# Refining a minibinder against an RNA 2',3'-cyclic phosphodiesterase

The target is the RNA 2',3'-cyclic phosphodiesterase of Acidipropionibacterium.

Target sequence: MRWCHSLFSDRKGVPAHDRAWTVEDNVRVPSAVILSFPDIDAVIGDIRDHLDPSASWGIPAHVSLIYPFARAHRITPELLETVRAVAAGTQPFEVRFDRTGWFGDETVWLGPAPQPALDDVVARCLAAFPQYPPYGGEFDEFVAHLTLVTGHSAQEAKDAERAVLPELPISTTAGGLTVVAGAPEPGGFDVVGEYPFAAREGSST

Starting binder: MAELILRMIKKGKLTKRDLQIALQAFFQGYMVAVEKAREEHGGKDSEETEKEIEELREEFVEEIKEILEEFRKNREQ

A model of the two together, with the target as the first chain:
Amino acid sequence: MRWCHSLFSDRKGVPAHDRAWTVEDNVRVPSAVILSFPDIDAVIGDIRDHLDPSASWGIPAHVSLIYPFARAHRITPELLETVRAVAAGTQPFEVRFDRTGWFGDETVWLGPAPQPALDDVVARCLAAFPQYPPYGGEFDEFVAHLTLVTGHSAQEAKDAERAVLPELPISTTAGGLTVVAGAPEPGGFDVVGEYPFAAREGSST
Amino acid sequence: MAELILRMIKKGKLTKRDLQIALQAFFQGYMVAVEKAREEHGGKDSEETEKEIEELREEFVEEIKEILEEFRKNREQ
Repeated sequence: MRWCHSLFSDRKGVPAHDRAWTVEDNVRVPSAVILSFPDIDAVIGDIRDHLDPSASWGIPAHVSLIYPFARAHRITPELLETVRAVAAGTQPFEVRFDRTGWFGDETVWLGPAPQPALDDVVARCLAAFPQYPPYGGEFDEFVAHLTLVTGHSAQEAKDAERAVLPELPISTTAGGLTVVAGAPEPGGFDVVGEYPFAAREGSST
Repeated sequence: MAELILRMIKKGKLTKRDLQIALQAFFQGYMVAVEKAREEHGGKDSEETEKEIEELREEFVEEIKEILEEFRKNREQ
């Protein structure tokens, strides 16, 4: 299985082994660290099923924190323990998706209202995985977004935005980190691990 | 999608925040292209499928490099 290779760790200086791994990894298997919100699919799942390819691959409504992550065959227990440790240092927090956003005229996403706990878990994920800098570290800030539509017509994207706007705001809870990996085919992604956030200790209540 | 992103960068219309969203959408487009290549070959890992997917990956890698290089150039102005 072959994960989506980071462009900045590019194939320069990795000559002969690439061919052997490429043959073994014909089914390119990317992975990601996400916040998963399957309950939101009660509201947006019909739109996502038609207009977001990740839904057909088996990924619930989500915000990607680290994408791409490690190649699927390079996901070790040590990497997963690092994800678990980040999650263990985080308490559950509310996320309220209260606006739409665009890229071009064919990608529509839902944006969360400001949430310091979201910013904090993102920062800790990025600090824990400096070897997976998003796109070579060109970013010094993170834009959390939940993709609603991508890769379809502008009219379909407009219609989807019109359909979702009356449903906003959508409130949910971020309860943990999820690692997904798979291939871009129907049902092709699996949950590699789910790592719940820590419950608040009630020492003084 | 690469051409749109490059055009927006050259016109100074792509913010740093927009770039993150744009690259994620572009990567999703690459994944869709891989999915379609596999469907054309019945979902099998044949030499033909492998070759097509490798060509897609090489194109994607080159386009990402071009996007990031152009973005850096426009920030250094």

Every structure and binding outcome here is a computed prediction, and nothing has been measured.

## Round 1: R17I and E54D

R17I with E54D is likely a wash for predicted binding. On the binder's second helix, R17 forms a salt bridge with target E141 and rests against target V143, while isoleucine keeps only the V143 contact. On the third helix, shortening E54 to aspartate drops a salt bridge to target R28. The pose shifts, and neither bridge seems essential. The starting design remains the running best.

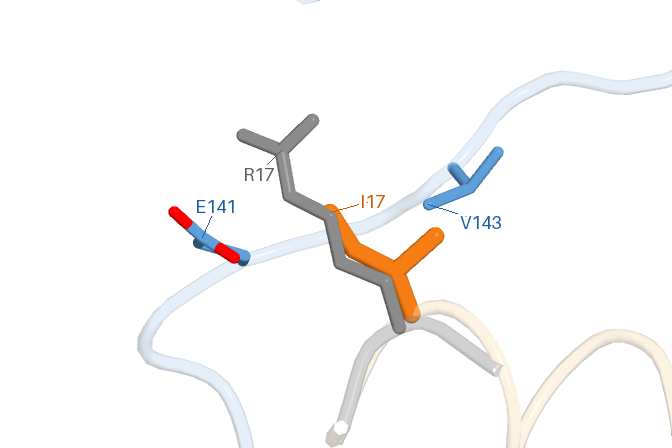
R17I beside target E141 and V143, with the old side chain in gray, the new one in orange and target residues in blue. The close-ups each come from a single predicted structure, whose polar contacts are dashed; the text counts only contacts that most of the models share.

## Round 2: Q24I

Swapping in Q24I is predicted to leave a far weaker binder. Q24, on the second helix, hydrogen-bonds to target H145, and with isoleucine the binder finds no reliable placement. Isoleucine cannot make that bond and branches close to the backbone, so both polarity and shape may matter here. Q24 stays.

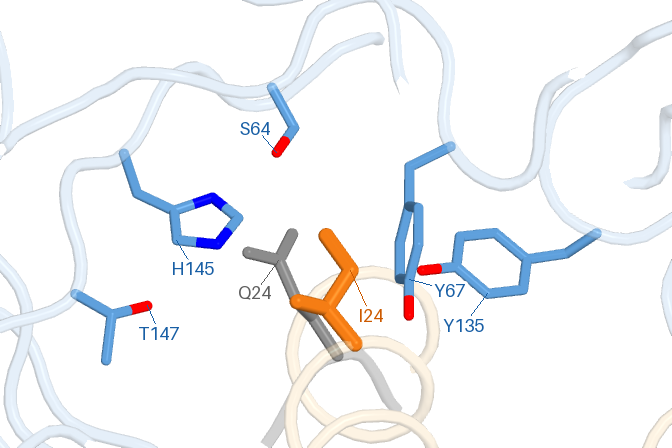
Q24I among target Y67, Y135, H145 and T147.

## Round 3: L23R

Introduced into this binder, L23R is a large setback for predicted binding. The neighboring L23 lies against the ring of target Y135, whereas the arginine variant has no convincing bound structure. A long, charged side chain probably fits poorly into this nonpolar contact, and the swap is dropped.

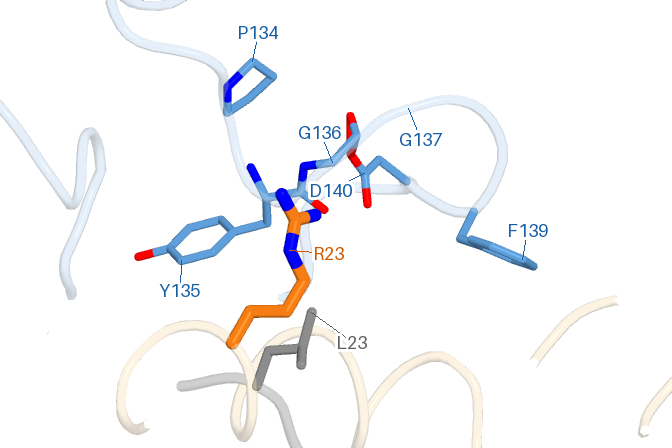
L23R near target Y135, G136 and F139.

## Round 4: D45I

D45I appears inconsequential for modelled binding. Position 45 sits in the loop between the binder's second and third helices, where neither aspartate nor isoleucine makes lasting contact with the target. The added hydrophobic surface seems to have no partner, and the running best is unchanged.

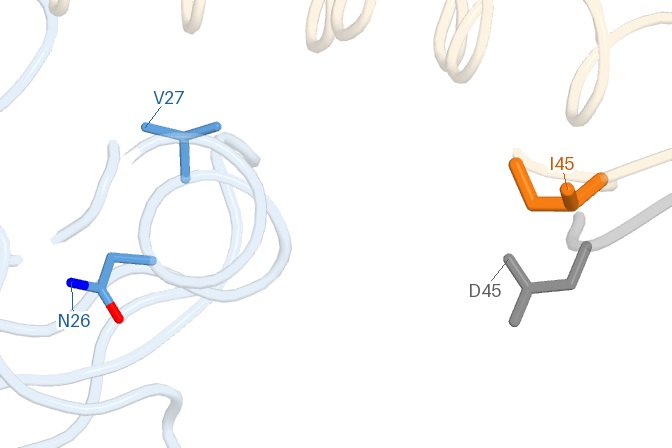
D45I with target N26 and V27.

## Round 5: M1F and D45E

M1F with D45E is likely a setback for predicted binding. At the binder's N-terminus, phenylalanine leans on target F103 just as methionine does, and position 45 stays clear of the target. The pose shifts and binder F27 picks up target V27, but these contacts do not explain the decline. Neither swap is isolated, and neither is kept.

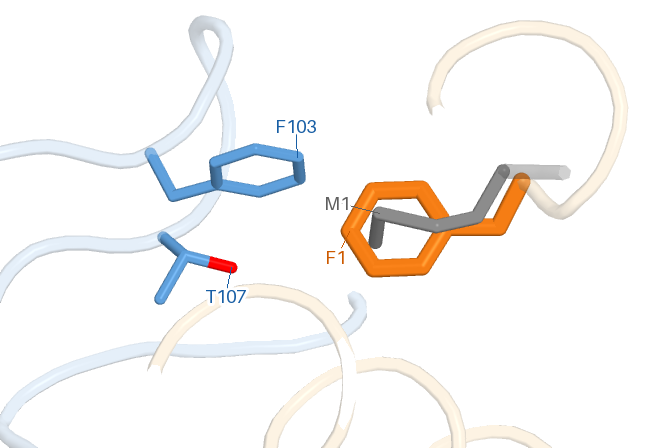
M1F beside target F103 and T107.

## Round 6: Q28M and E50K

Swapping in Q28M and E50K is expected to leave the binder about as good as before. Q28, on the second helix, only grazes the target, while methionine settles against target P53, W57 and T150. On the third helix, E50 brushes target V23 and lysine makes no lasting contact. Binder F27 and F60 also gain target V27, and binder K65 pairs with target E24. The fuller interface brings no predicted gain, so the starting design stands.

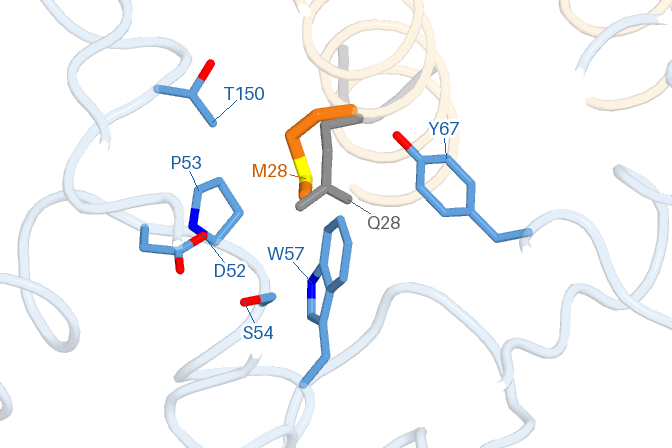
Q28M among target P53, W57 and T150.

## Round 7: M31I

Introduced into this binder, M31I is a major setback for predicted binding. M31 reaches from the second helix into a nonpolar patch formed by target P30, W57, P184 and F189. With isoleucine, no dependable complex emerges. Both side chains are hydrophobic, so the likely problem is shape: isoleucine is shorter and crowds the helix backbone. M31 stays.

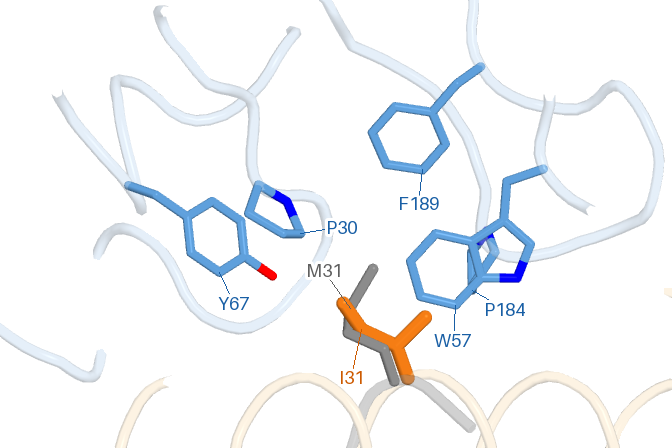
M31I among target P30, W57, P184 and F189.

## Round 8: E50K

E50K alone appears neutral for modelled binding. The faint contact with target V23 goes, and binder F27 and F60 again meet target V27. Charge seems to matter little at this peripheral position, and the result suggests that Q28M also adds little in round 6. The swap is not carried forward.

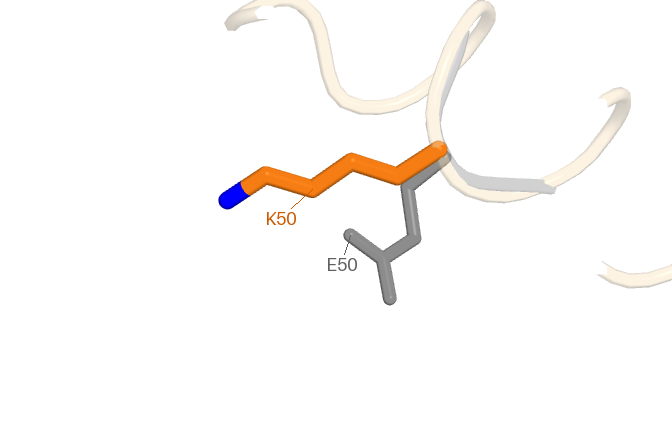
E50K with the old binder laid onto the new pose, where no target residue is close enough to be drawn.

## Round 9: A22D and E54R

A22D with E54R is likely a severe setback, as the prediction yields no trustworthy pose. Before the swaps, A22 on the second helix tucks against target F103, and E54 pairs with target R28. Aspartate would press a charge against an aromatic ring, while arginine would face another arginine. Either could be responsible, and both are discarded.

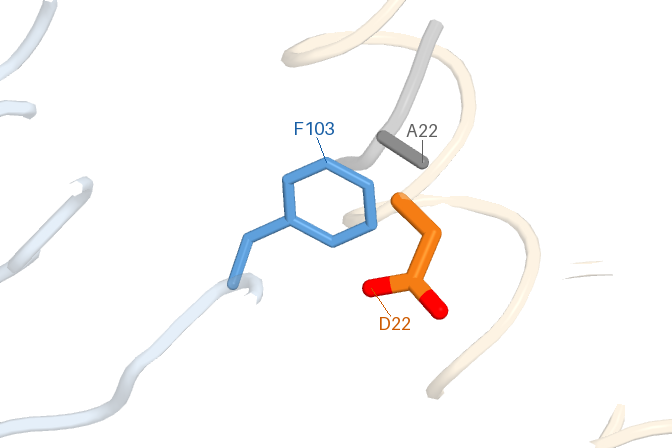
A22D beside target F103.

## Round 10: I64Y

Swapping in I64Y is predicted to make a stronger binder. I64, on the third helix, has no stable contact with the target. Tyrosine spans the gap, packing against target V23 and hydrogen-bonding to the backbone of target Y135. A long ring with a polar tip plausibly suits this mixed surface.

Binder R38 loses its salt bridge to target E185. Binder F27 and F60 gain target V27, but they also do so in neutral rounds, so the tyrosine's own contacts are the likelier explanation. The I64Y design becomes the running best.

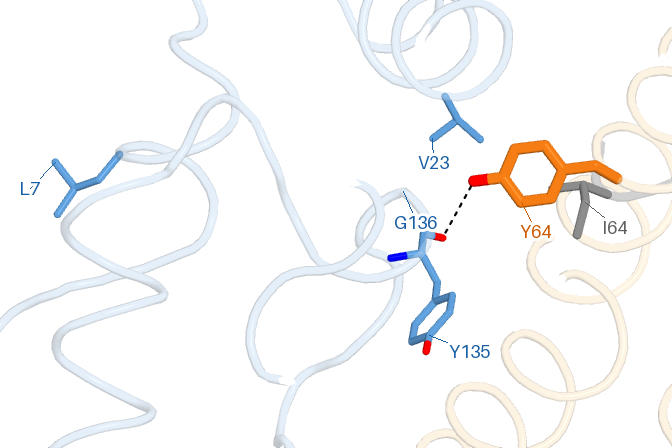
I64Y with target V23, Y135 and G136.

## Round 11: E35Q

Introduced into this binder, E35Q is a neutral change for predicted binding. Late in the second helix, E35 hydrogen-bonds to target W57 and rests on target W57, P184 and E185. Glutamine gives up the packing against W57 but preserves the rest, suggesting that the hydrogen bond needs no charge. The running best keeps E35.

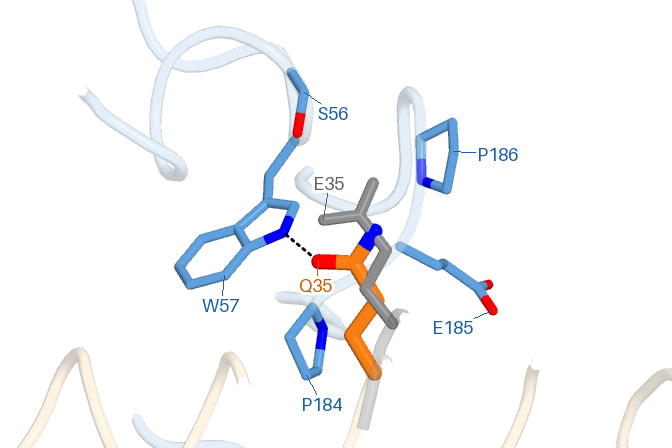
E35Q beside target W57, P184 and E185.

## Round 12: Q24H

Q24H appears beneficial to modelled binding. In the running best, Q24 hydrogen-bonds to target Y135, H145 and T147 and packs against Y135 and H145. Histidine retains all of this except the bond to T147. Nearby, binder Q20 trades its contact with target Y135 for a hydrogen bond to the backbone of target E141.

A flat, polar ring may fit between these aromatic residues better than a flexible amide, while still offering the hydrogen bonding that isoleucine lacks. Q24H joins I64Y in the running best.

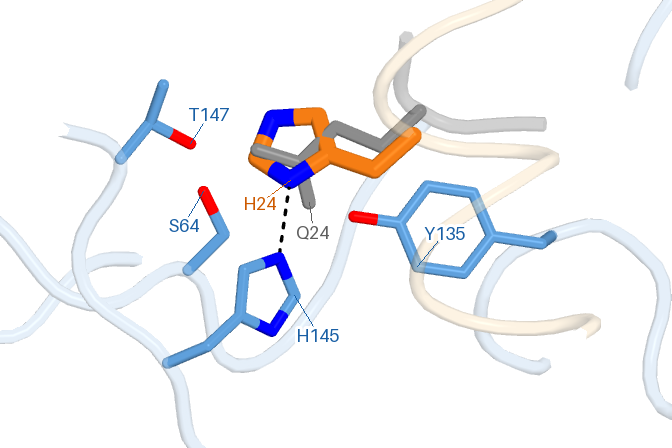
Q24H among target Y135, H145 and T147.

## Round 13: K16E and Q28T

K16E with Q28T is likely an improvement in predicted binding. At the start of the second helix, K16 forms a salt bridge with target D140. Glutamate instead hydrogen-bonds to the D140 backbone and adds packing on target F139, despite bringing like charges together. At position 28, threonine keeps glutamine's contact with target T150 and adds target P53.

Binder H24 also gains target Y67, and binder R75 hydrogen-bonds to the backbone of target E138. A closer fit may outweigh the repulsion, though neither swap can take the credit alone. Both enter the running best.

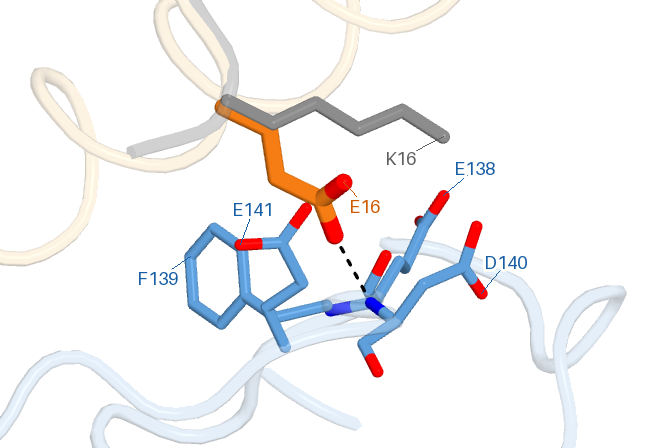
K16E along target E138, F139, D140 and E141.

## Round 14: F27K and M31L

Swapping in F27K and M31L is expected to leave a much weaker binder, with no credible docked arrangement. F27, in the middle of the second helix, nestles among target V23, Y67, P68 and Y135, and M31 fills the patch beside target W57. Lysine would put a charge into a largely nonpolar site, and leucine shortens the reach of position 31. This round cannot separate those effects, and the pair is rejected.

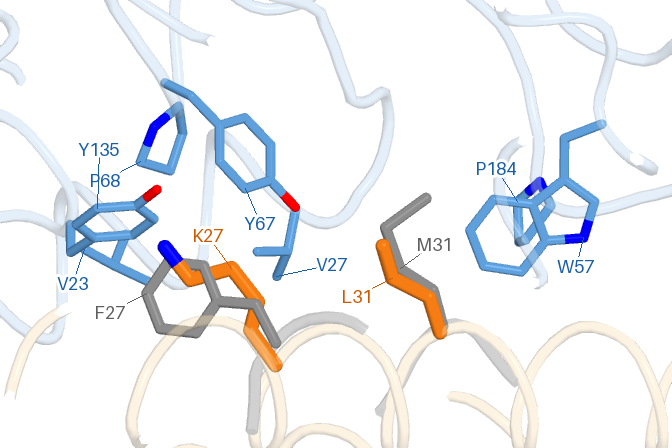
F27K and M31L, with the variant laid onto the earlier design's pose, near target V23, W57, Y67, Y135 and P184.

## Round 15: T28R and R75N

Introduced together, T28R and R75N are a large setback for predicted binding. Arginine at 28 forms a salt bridge with target D52 and meets target W57, T147 and T150, but gives up target P53. Near the end of the third helix, asparagine loses R75's salt bridge to target D140 and its backbone bond to target E138. Binder R17 also loses packing on target E141, and binder F60 on target V23.

The bulky arginine may disturb the fit, the lost R75 anchor may be costly, or both. The running best holds.

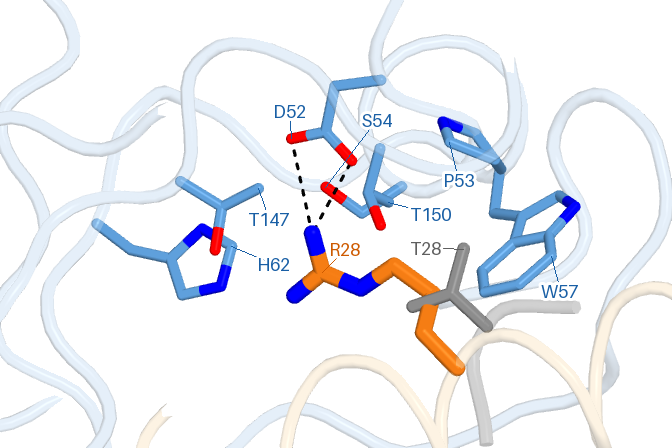
T28R among target D52, P53, W57, T147 and T150.

## Round 16: E35Q

On the updated running best, E35Q again appears inconsequential for modelled binding. As in round 11, glutamine loses packing on target W57 but keeps the hydrogen bond to it and the contacts with target P184 and E185. Acid and amide seem interchangeable here, and E35 remains.

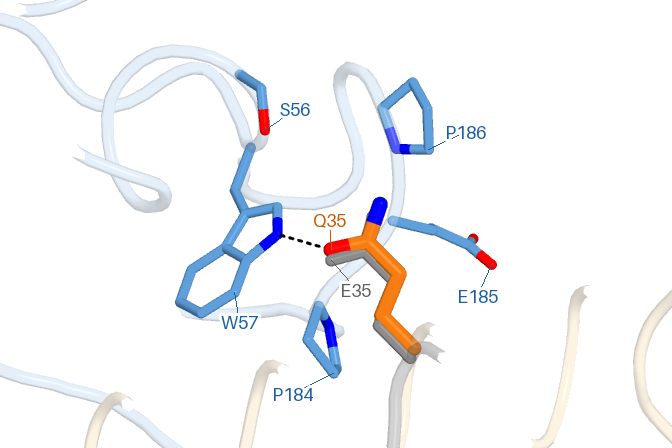
E35Q near target W57, P184 and E185.

## Round 17: M31L

M31L alone is likely a wash for predicted binding. Leucine keeps target P30, W57 and P184 but misses target F189. Binder R17 loses packing on target E141, and binder R75 loses its bond to the target E138 backbone.

This tolerance points to F27K as the main problem in round 14. It also suggests that isoleucine's trouble in round 7 is its branching next to the backbone, since leucine is the same size. The running best keeps M31.

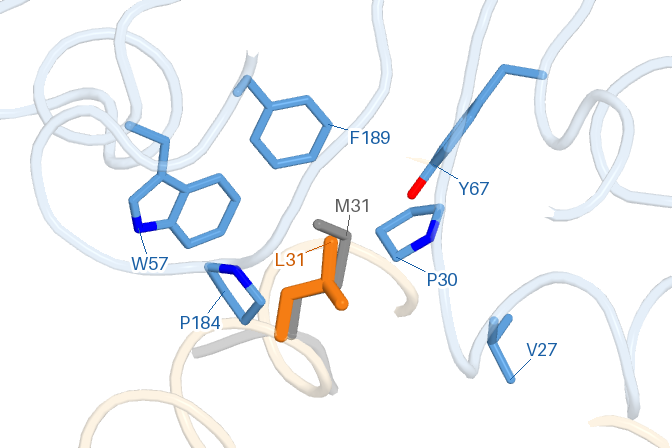
M31L among target P30, W57, P184 and F189.

## The overall best design

The best design comes from round 13 and carries K16E, Q24H, Q28T and I64Y. It is predicted to bind far better than the starting binder, with a confidently modelled interface.

Final binder: MAELILRMIKKGKLTERDLQIALHAFFTGYMVAVEKAREEHGGKDSEETEKEIEELREEFVEEYKEILEEFRKNREQ

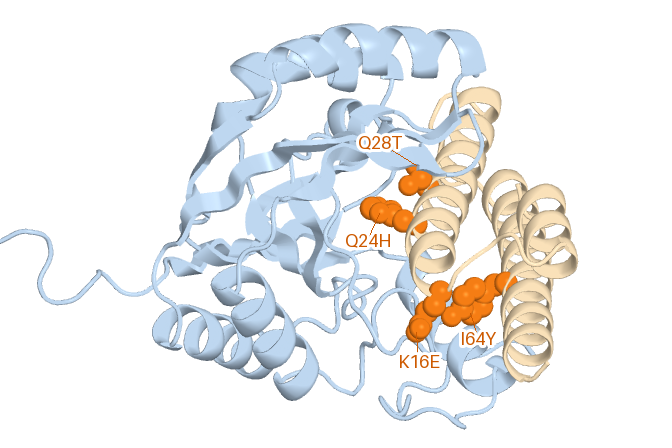
The whole final complex, with the target in pale blue, the binder in pale orange and the side chains that differ from the start as orange spheres.

## What this target wants from a binder

The predictions favor a second helix that matches the target's aromatic surfaces closely. Binder L23 and F27 supply nonpolar packing around target Y135 and Y67. Position 31 favors methionine or leucine beside target W57 and P184. Position 24 favors a hydrogen-bonding side chain at target Y135 and H145, with histidine ahead of glutamine, while position 35 accepts glutamate or glutamine at target W57.

Around this core, the predictions favor tyrosine at binder position 64, reaching target V23 and the Y135 backbone. Binder E16 and T28 are favored as a pair. Binder M1, L4, I5, M8, L14, I21 and A22 cover target F103, and binder R75 grips the target's E138–D140 stretch, though their individual contributions are untested.

The predictions disfavor arginine at binder position 23, isoleucine at 24 or 31, and probably lysine at 27. They also disfavor the pairs A22D with E54R, T28R with R75N and, less strongly, M1F with D45E. Single swaps at peripheral positions 45 and 50 change little, and extra contacts or salt bridges do not by themselves ensure better predicted binding.